# A nanobody against a putative pilin chaperone from Escherichia coli

The surface covered by this nanobody was a patch of strands and neighbouring loops, where aromatic side chains lay among charged and polar ones. It belonged to a putative periplasmic pilin chaperone from Escherichia coli, possibly just one domain of that protein.

Target sequence: MLHHHYWYLKQDKNTKIRINRVGGQLPIDRESLFILNIAALPAQEQNSQLKNENQLQVAVRNRMKIFYRPETLSGNPLDAYQQLRWSRNNEAVTVFNPTPWYVTLYNLSIDGKSINGGMVAPFSHRQQDWCQRQGYCEINWQTLDLYNNALPVWSVKLNVLQNNAMGAVAIHG

Starting nanobody: QVQLQESGGGLVQPGGSLRLSCAASGSISSLDSVGWYRQPPGKQREWVATIFRTGITFYADSVKGRFAISRDNAKNTVYLQMNDLKPEDTAVYYCNAGWGTITSWGQGTQVTVSS

Here is the predicted structure of the unmutated complex.
């Protein structure tokens, strides 16, 4: 159930938000992802003399990812981005995440061109027409740790028809 | 809901072969993927192989070239052909199927590779 809560935020003040899991069964074999949306709405202006000024009204939205990680999971989630598997059929690239953790494809690039990588869910795949050239296609990616530090670059080269490729750490990344 | 039953495990000599079956109570053609996982003694469950609805397959490095995953939609069954078995392949093998956040696991079948 979606709940909307409003806080009046004053300068130099902090507000705590408590998040409780209320009911429902979540899988114990994988992470679950939730999105918390927090919108900062500007206060309504009381001074009508400002009508002659251009005024931008912007609702600032903060989207925070919340991961539920069952205690039954073991291993290091930061190693999961190394375990991705890749296949290519012409332009189409399939990336498979065989791990129980979400993997963020940070700084994803295709033949040196940066693109928005998104995430690959646990035990799931994505297919995108990422490789537009006839020769091999080079894919580079990183992931982020809990402090938003980028981990080492990993790379894979995919021939036009390539199955089950695994990346390797990039030497000069 | 899809319910899964593994079969085909047993005791085999090193270098031998086994074929595991994962029989489904519902149509497997509607699932995004069906995969095999294994839990060796005293270790965490690890991924082995996956076949997607499109027929695309993926394998863990430790089994690549020795194991083959396949599906027979008419029989609602996914197979894992295991060749050139080694003692480190000893584990309980589980199949897993689902879509989105809903998944089913089978109860597992024991594979033991020993002389």
């Amino acid at each position: 159930m979606l709940h909307h809560h409003y806080w009046y935020l004053k300068q130099d003040k902090n507000t705590k938000i408590r998040i409780n899991r209320v009911g429902g069964q979540l899988p114990i074999d994988r992470e679950s992802l939730f999105i918390l949306n927090i919108a900062a709405l500007p206060a309504q202006e009381q001074n009508s003399q400002l009508k002659n000024e251009n005024q931008l009204q912007v609702a600032v939205r903060n989207r925070m990812k919340i991961f539920y990680r069952p205690e039954t999971l073991s291993g290091n989630p930061l190693d999961a981005y190394q375990q991705l598997r890749w296949s290519r059929n012409n332009e189409a690239v399939t990336v498979f995440n065989p791990t129980p953790w979400y993997v963020t494809l940070y700084n994803l690039s295709i033949d040196g061109k940066s693109i928005n990588g998104g995430m690959v869910a646990p035990f799931s795949h994505r297919q995108q027409d990422w490789c537009q050239r006839q020769g091999y296609c080079e894919i580079n990616w990183q992931t982020l740790d809990l402090y938003n530090n980028a981990l080492p670059v990993w790379s894979v080269k995919l021939n036009v028809l390539q199955n089950n490729a695994m990346g390797a750490v990039a030497i000069h990344g | 809901q899809v319910q899964l039953q593994e079969s085909g495990g047993g005791l085999v000599q090193p270098g031998g072969s086994l074929r595991l079956s994962c029989a489904a109570s519902g149509s497997i053609s509607s699932l995004d993927s069906v995969g095999w996982y294994r839990q060796p003694p005293g270790k965490q469950r690890e991924w082995v192989a996956t076949i997607f609805r499109t027929g695309i397959t993926f394998y863990a490095d430790s089994v690549k070239g020795r194991f083959a995953i396949s599906r027979d939609n008419a029989k609602n069954t996914v197979y894992l052909q295991m060749n050139d078995l080694k003692p480190e392949d000893t584990a309980v093998y589980y199949c897993n199927a689902g879509w989105g956040t809903i998944t089913s696991w089978g109860q597992g079948t024991q594979v033991t590779v020993s002389s």

Residues are numbered sequentially along each chain, without an antibody numbering scheme. Every structure and binding effect here was computed, and none was measured. A script chose the swaps, and each trial was compared with the best design up to that point, which we will call the working design.

## Trial 1: F58L

We began in the binder's CDR2, where Phe58 lay against the target's Arg85, Trp86, Ser87, Thr94, Phe96 and Asn164. F58L versus the working design: a large predicted advantage to the working design. The variant had no reliable binding position. Leucine is hydrophobic too, but probably could not cover this patch as a flat ring did.

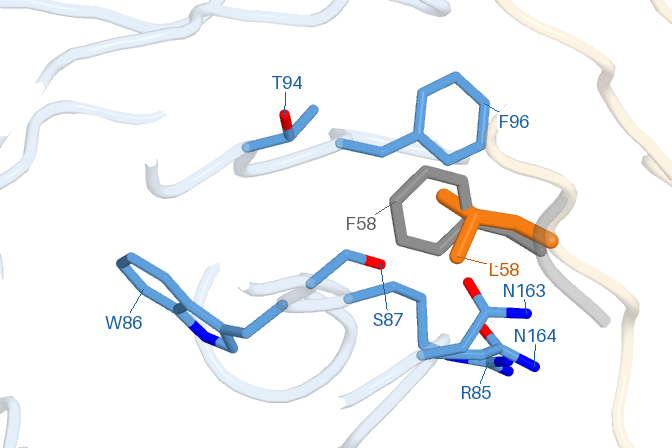
F58L near the target's Arg85, Trp86 and Phe96, with the old side chain gray, the new one orange and target residues blue. The close-ups each come from a single predicted structure, whose polar contacts are dashed; the text follows the consensus of the predictions, so the two can differ.

## Trial 2: T57N and F58V

This pair changed the same ring and its neighbour, Thr57, which had no steady target contact. When it came to T57N with F58V, predicted binding got much worse, and no convincing complex emerged. Losing the ring was the natural suspect, although this trial could not separate the swaps.

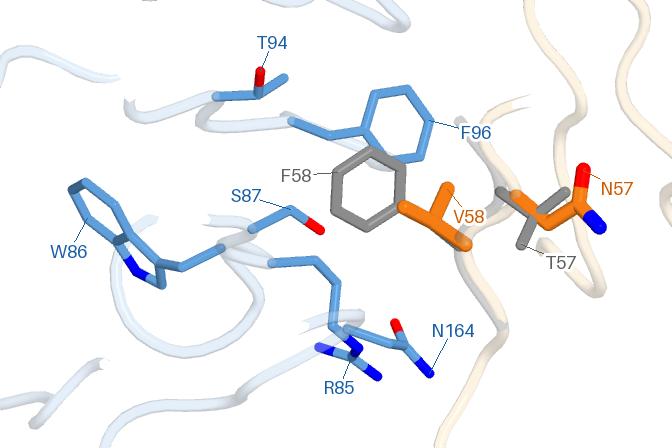
F58V and T57N, laid onto the earlier design's pose, with the target's Arg85, Trp86 and Phe96.

## Trial 3: F58S

Next, a small polar serine replaced the ring that spanned the target's Arg85 and Phe96. In comparison to the working design, the binder carrying F58S showed a large loss of predicted affinity. Its placement was uncertain, presumably because serine left most of that surface uncovered.

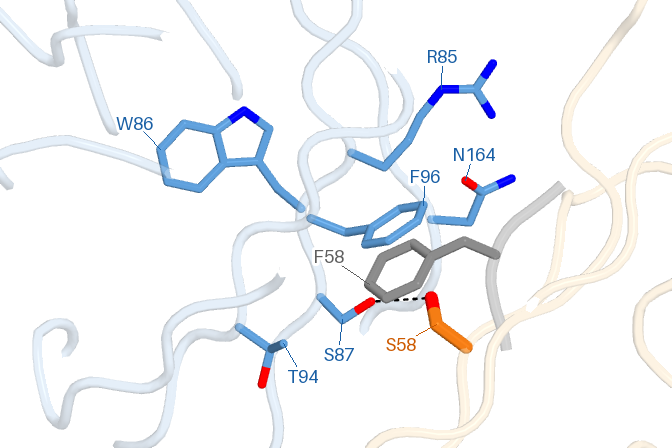
F58S with the target's Arg85, Trp86, Thr94 and Phe96.

## Trial 4: F52Y and T103W

The binder's Phe52, in CDR2, rested on the target's Phe96 and His125, while Thr103, in CDR3, rested on Arg30. Predicted binding with F52Y and T103W worsened sharply, leaving no dependable arrangement to inspect. Both swaps added bulk at existing contacts, so crowding at either site was plausible.

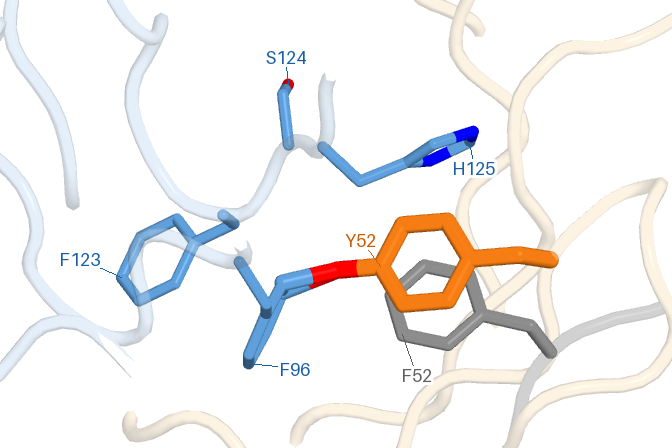
F52Y with the target's Phe96, Phe123 and His125.

## Trial 5: F58V

Valine now came alone, again replacing the ring beside the target's Trp86 and Phe96. F58V versus the working design: the prediction strongly favored the working design. The variant found no settled position, so valine was enough to do the damage without T57N. Its short branches probably lacked the necessary reach.

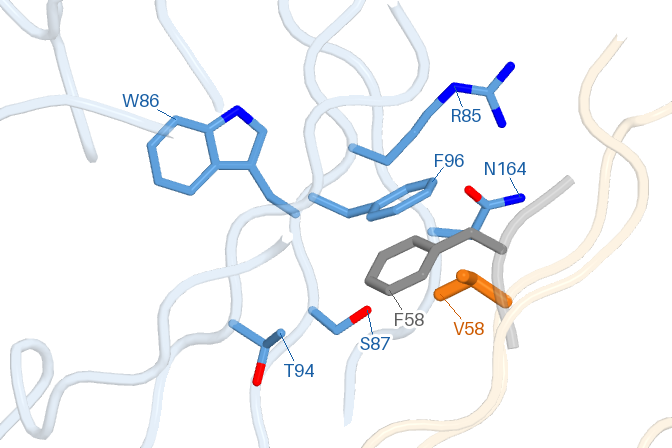
F58V with the target's Arg85, Trp86, Phe96 and Asn164.

## Trial 6: T57I and I102T

Neither the binder's Thr57 in CDR2 nor its Ile102 in CDR3 touched the target consistently. With T57I and I102T, modelled binding got better, and both entered the working design. Ile57 only grazed the target's Asn164, and Thr102 made no steady contact. The contacts did little to explain the gain, and neither swap could claim it alone.

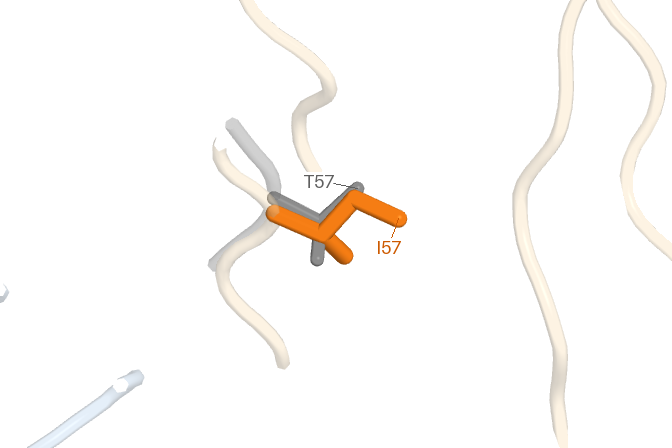
T57I, with no target residue close enough to be drawn.

## Trial 7: S33Y

Over in CDR1, the binder's Ser33 had no lasting contact with the target. Compared with the working design, the binder carrying S33Y showed essentially no change in predicted affinity, so serine stayed. Yet the tyrosine hydrogen-bonded to the target's Arg30 and leaned on Phe123. Perhaps the cost of ordering and desolvating it cancelled the benefit.

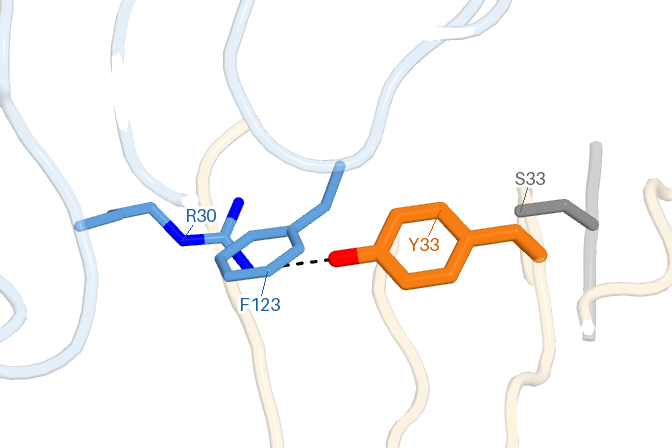
S33Y with the target's Arg30 and Phe123.

## Trial 8: T101S and T103I

In CDR3, the binder's Thr101 made a backbone hydrogen bond to the target's Arg30, which Thr103 by now only brushed. Predicted binding with T101S and T103I improved, and both were carried forward. Ser101 just skimmed Arg30, while Ile103 nestled against Arg30 and Phe123. Isoleucine plausibly suited the arginine's hydrocarbon stem and the nearby ring, though its contribution was not isolated.

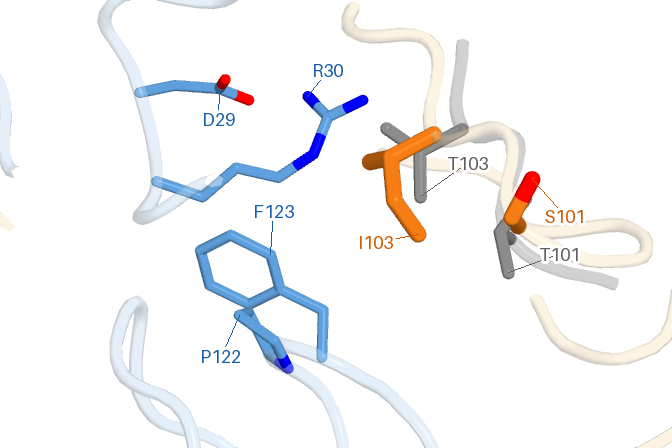
T103I and T101S with the target's Asp29, Arg30 and Phe123.

## Trial 9: T50G and S101L

The binder's Thr50, in CDR2, sat against the target's Phe96, and Ser101 lightly touched Arg30. T50G with S101L versus the working design: a large computed advantage to the working design. The model could not place the variant with confidence. Glycine may have left a gap over Phe96, or leucine may have crowded the Arg30 loop.

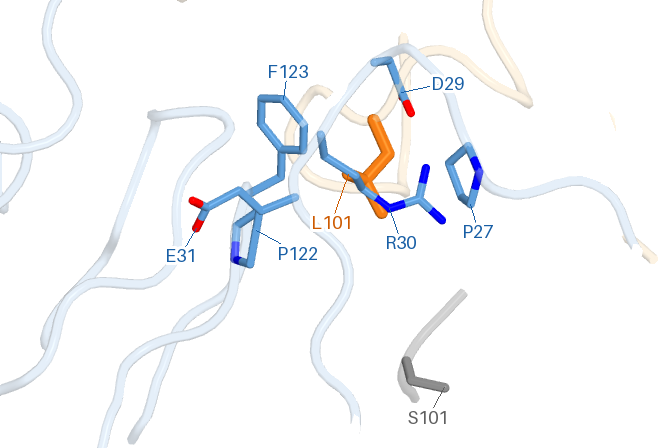
S101L, laid onto the earlier design's pose, with the target's Asp29, Arg30 and Phe123.

## Trial 10: I103E

Here glutamate replaced the isoleucine lying against the target's Arg30 and Phe123. When it came to I103E, predicted binding got far worse, with no trustworthy complex. We might have hoped for a salt bridge to Arg30. More likely, the site needed nonpolar packing, and the target's nearby Asp29 may also have repelled the carboxylate.

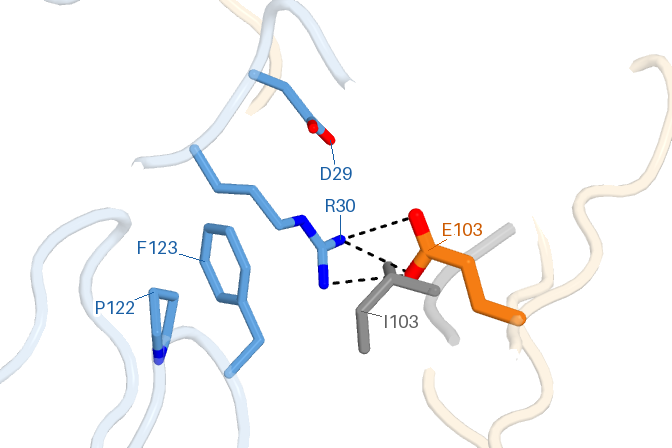
I103E with the target's Asp29, Arg30 and Phe123.

## Trial 11: F58N

We returned to the binder's Phe58, still spread across the target's Arg85, Trp86 and Phe96. Relative to the working design, the binder carrying F58N showed a steep loss of predicted affinity and no well-defined docking position. Asparagine's amide is flat, but was probably too small and polar to stand in for a ring.

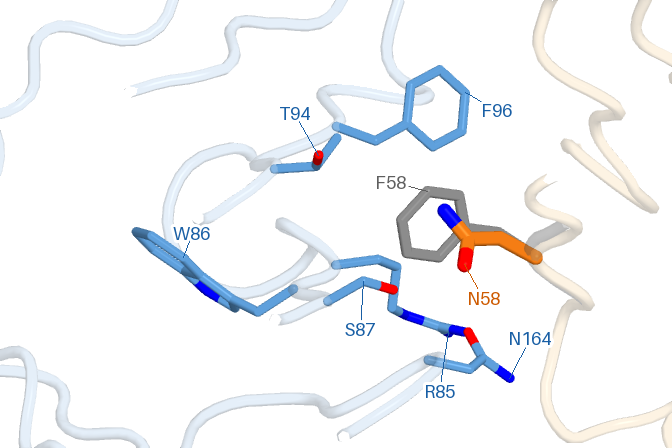
F58N, laid onto the earlier design's pose, with the target's Arg85, Trp86 and Phe96.

## Trial 12: F58L and Y59E

This trial changed that ring along with the binder's Tyr59, whose backbone hydrogen-bonded to the target's Arg85 and Asn164. Predicted binding with F58L and Y59E worsened, and neither was kept.

This time there was a complex to inspect. Glu59 preserved the backbone bonds, while Leu58 reached only Phe96 and Asn164. Elsewhere, the binder's Tyr37 lost its hydrogen bond to the backbone of the target's Pro98, and the binder's Ile56 came away from the target's Thr94. Leucine's smaller footprint fitted the earlier losses at this position, although Y59E could have contributed.

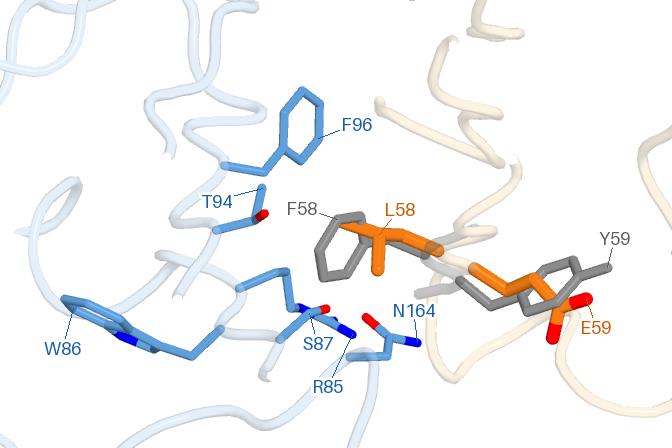
F58L and Y59E with the target's Arg85, Phe96 and Asn164.

## Trial 13: W99K

The binder's Trp99, in CDR3, made no steady contact with the target. W99K versus the working design: predicted advantage to the variant, which became the working design. Lys99 made no steady contact either, so the contacts left this gain unexplained.

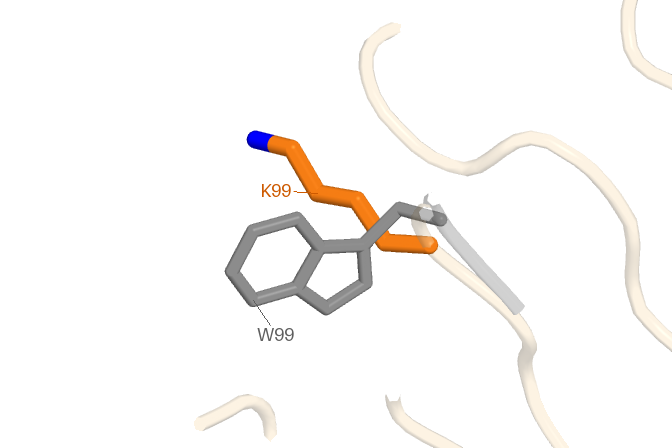
W99K, with no target residue close enough to be drawn.

## Trial 14: F52L

Back in CDR2, the binder's Phe52 still lay on the target's Phe96 and His125. With F52L, predicted binding got much better, and the swap was adopted.

Leu52 kept His125 and let go of Phe96. Other contacts went too: the binder's Gln44 lost its hydrogen bond to the target's Ser74, Phe58 left the target's Thr94, and Trp105 stopped resting on the target's Asp29. A smaller side chain may have let the surfaces settle more comfortably, but the contacts alone did not account for so large a gain.

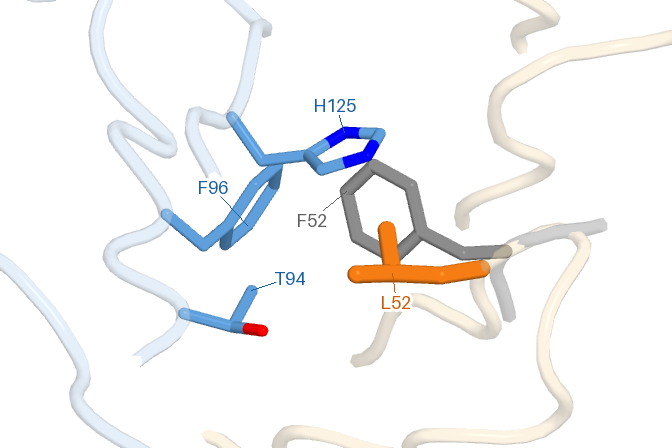
F52L with the target's Thr94, Phe96 and His125.

## Trial 15: D32H and Y59T

The binder's Asp32, in CDR1, grazed the target's His125, and Tyr59 still bonded to Arg85 and Asn164 through its backbone. In comparison to the working design, the binder carrying D32H and Y59T showed about the same predicted affinity, so neither swap was retained. His32 settled against His125, Thr59 kept the backbone bonds, and the binder's Tyr37 gained packing against the target's Pro98. Those backbone bonds apparently did not require a tyrosine.

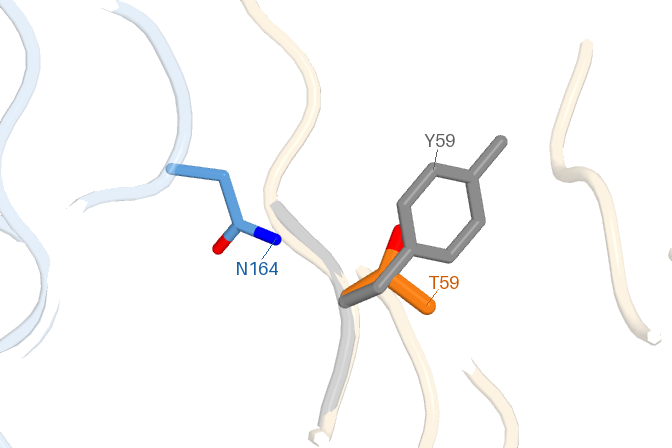
Y59T with the target's Asn164.

## The resulting design and its target

The best design overall came from trial 14 and carried F52L, T57I, W99K, T101S, I102T and T103I. It was predicted to bind far better than the start, with a confidently modelled interface.

Final nanobody: QVQLQESGGGLVQPGGSLRLSCAASGSISSLDSVGWYRQPPGKQREWVATILRTGIIFYADSVKGRFAISRDNAKNTVYLQMNDLKPEDTAVYYCNAGKGSTISWGQGTQVTVSS

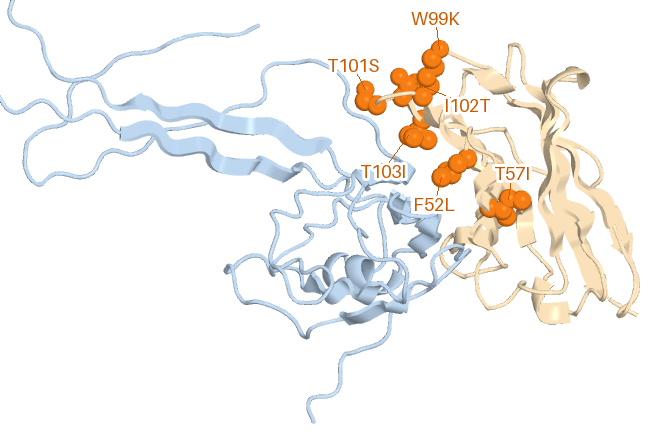
The whole final complex, with the target pale blue, the binder pale orange and side chains that differ from the start as orange spheres.

So what did this target want? The predictions favored phenylalanine at binder position 58, covering the target's Arg85, Trp86, Ser87, Phe96 and Asn164. Around it, the binder's Trp47 and Thr50 met Phe96, Asp61 formed a salt bridge with Arg85, and the backbone at position 59 supplied hydrogen bonds. At position 52, facing the target's His125, they preferred leucine to phenylalanine.

Beside the target's Arg30 and Phe123, they favored isoleucine at 103, introduced with a small serine at 101 whose backbone bonded to Arg30 in the final model. The binder's framework Tyr37 and Trp105 also covered Phe123, and hydrogen-bonded to the target's Pro98 backbone and Asp29, respectively.

The predictions argued against smaller or polar side chains at 58, glutamate at 103, and the pairs F52Y with T103W and T50G with S101L. Extra contacts from CDR1 brought no clear predicted gain, so the fit of a side chain seemed to matter more than how much it touched.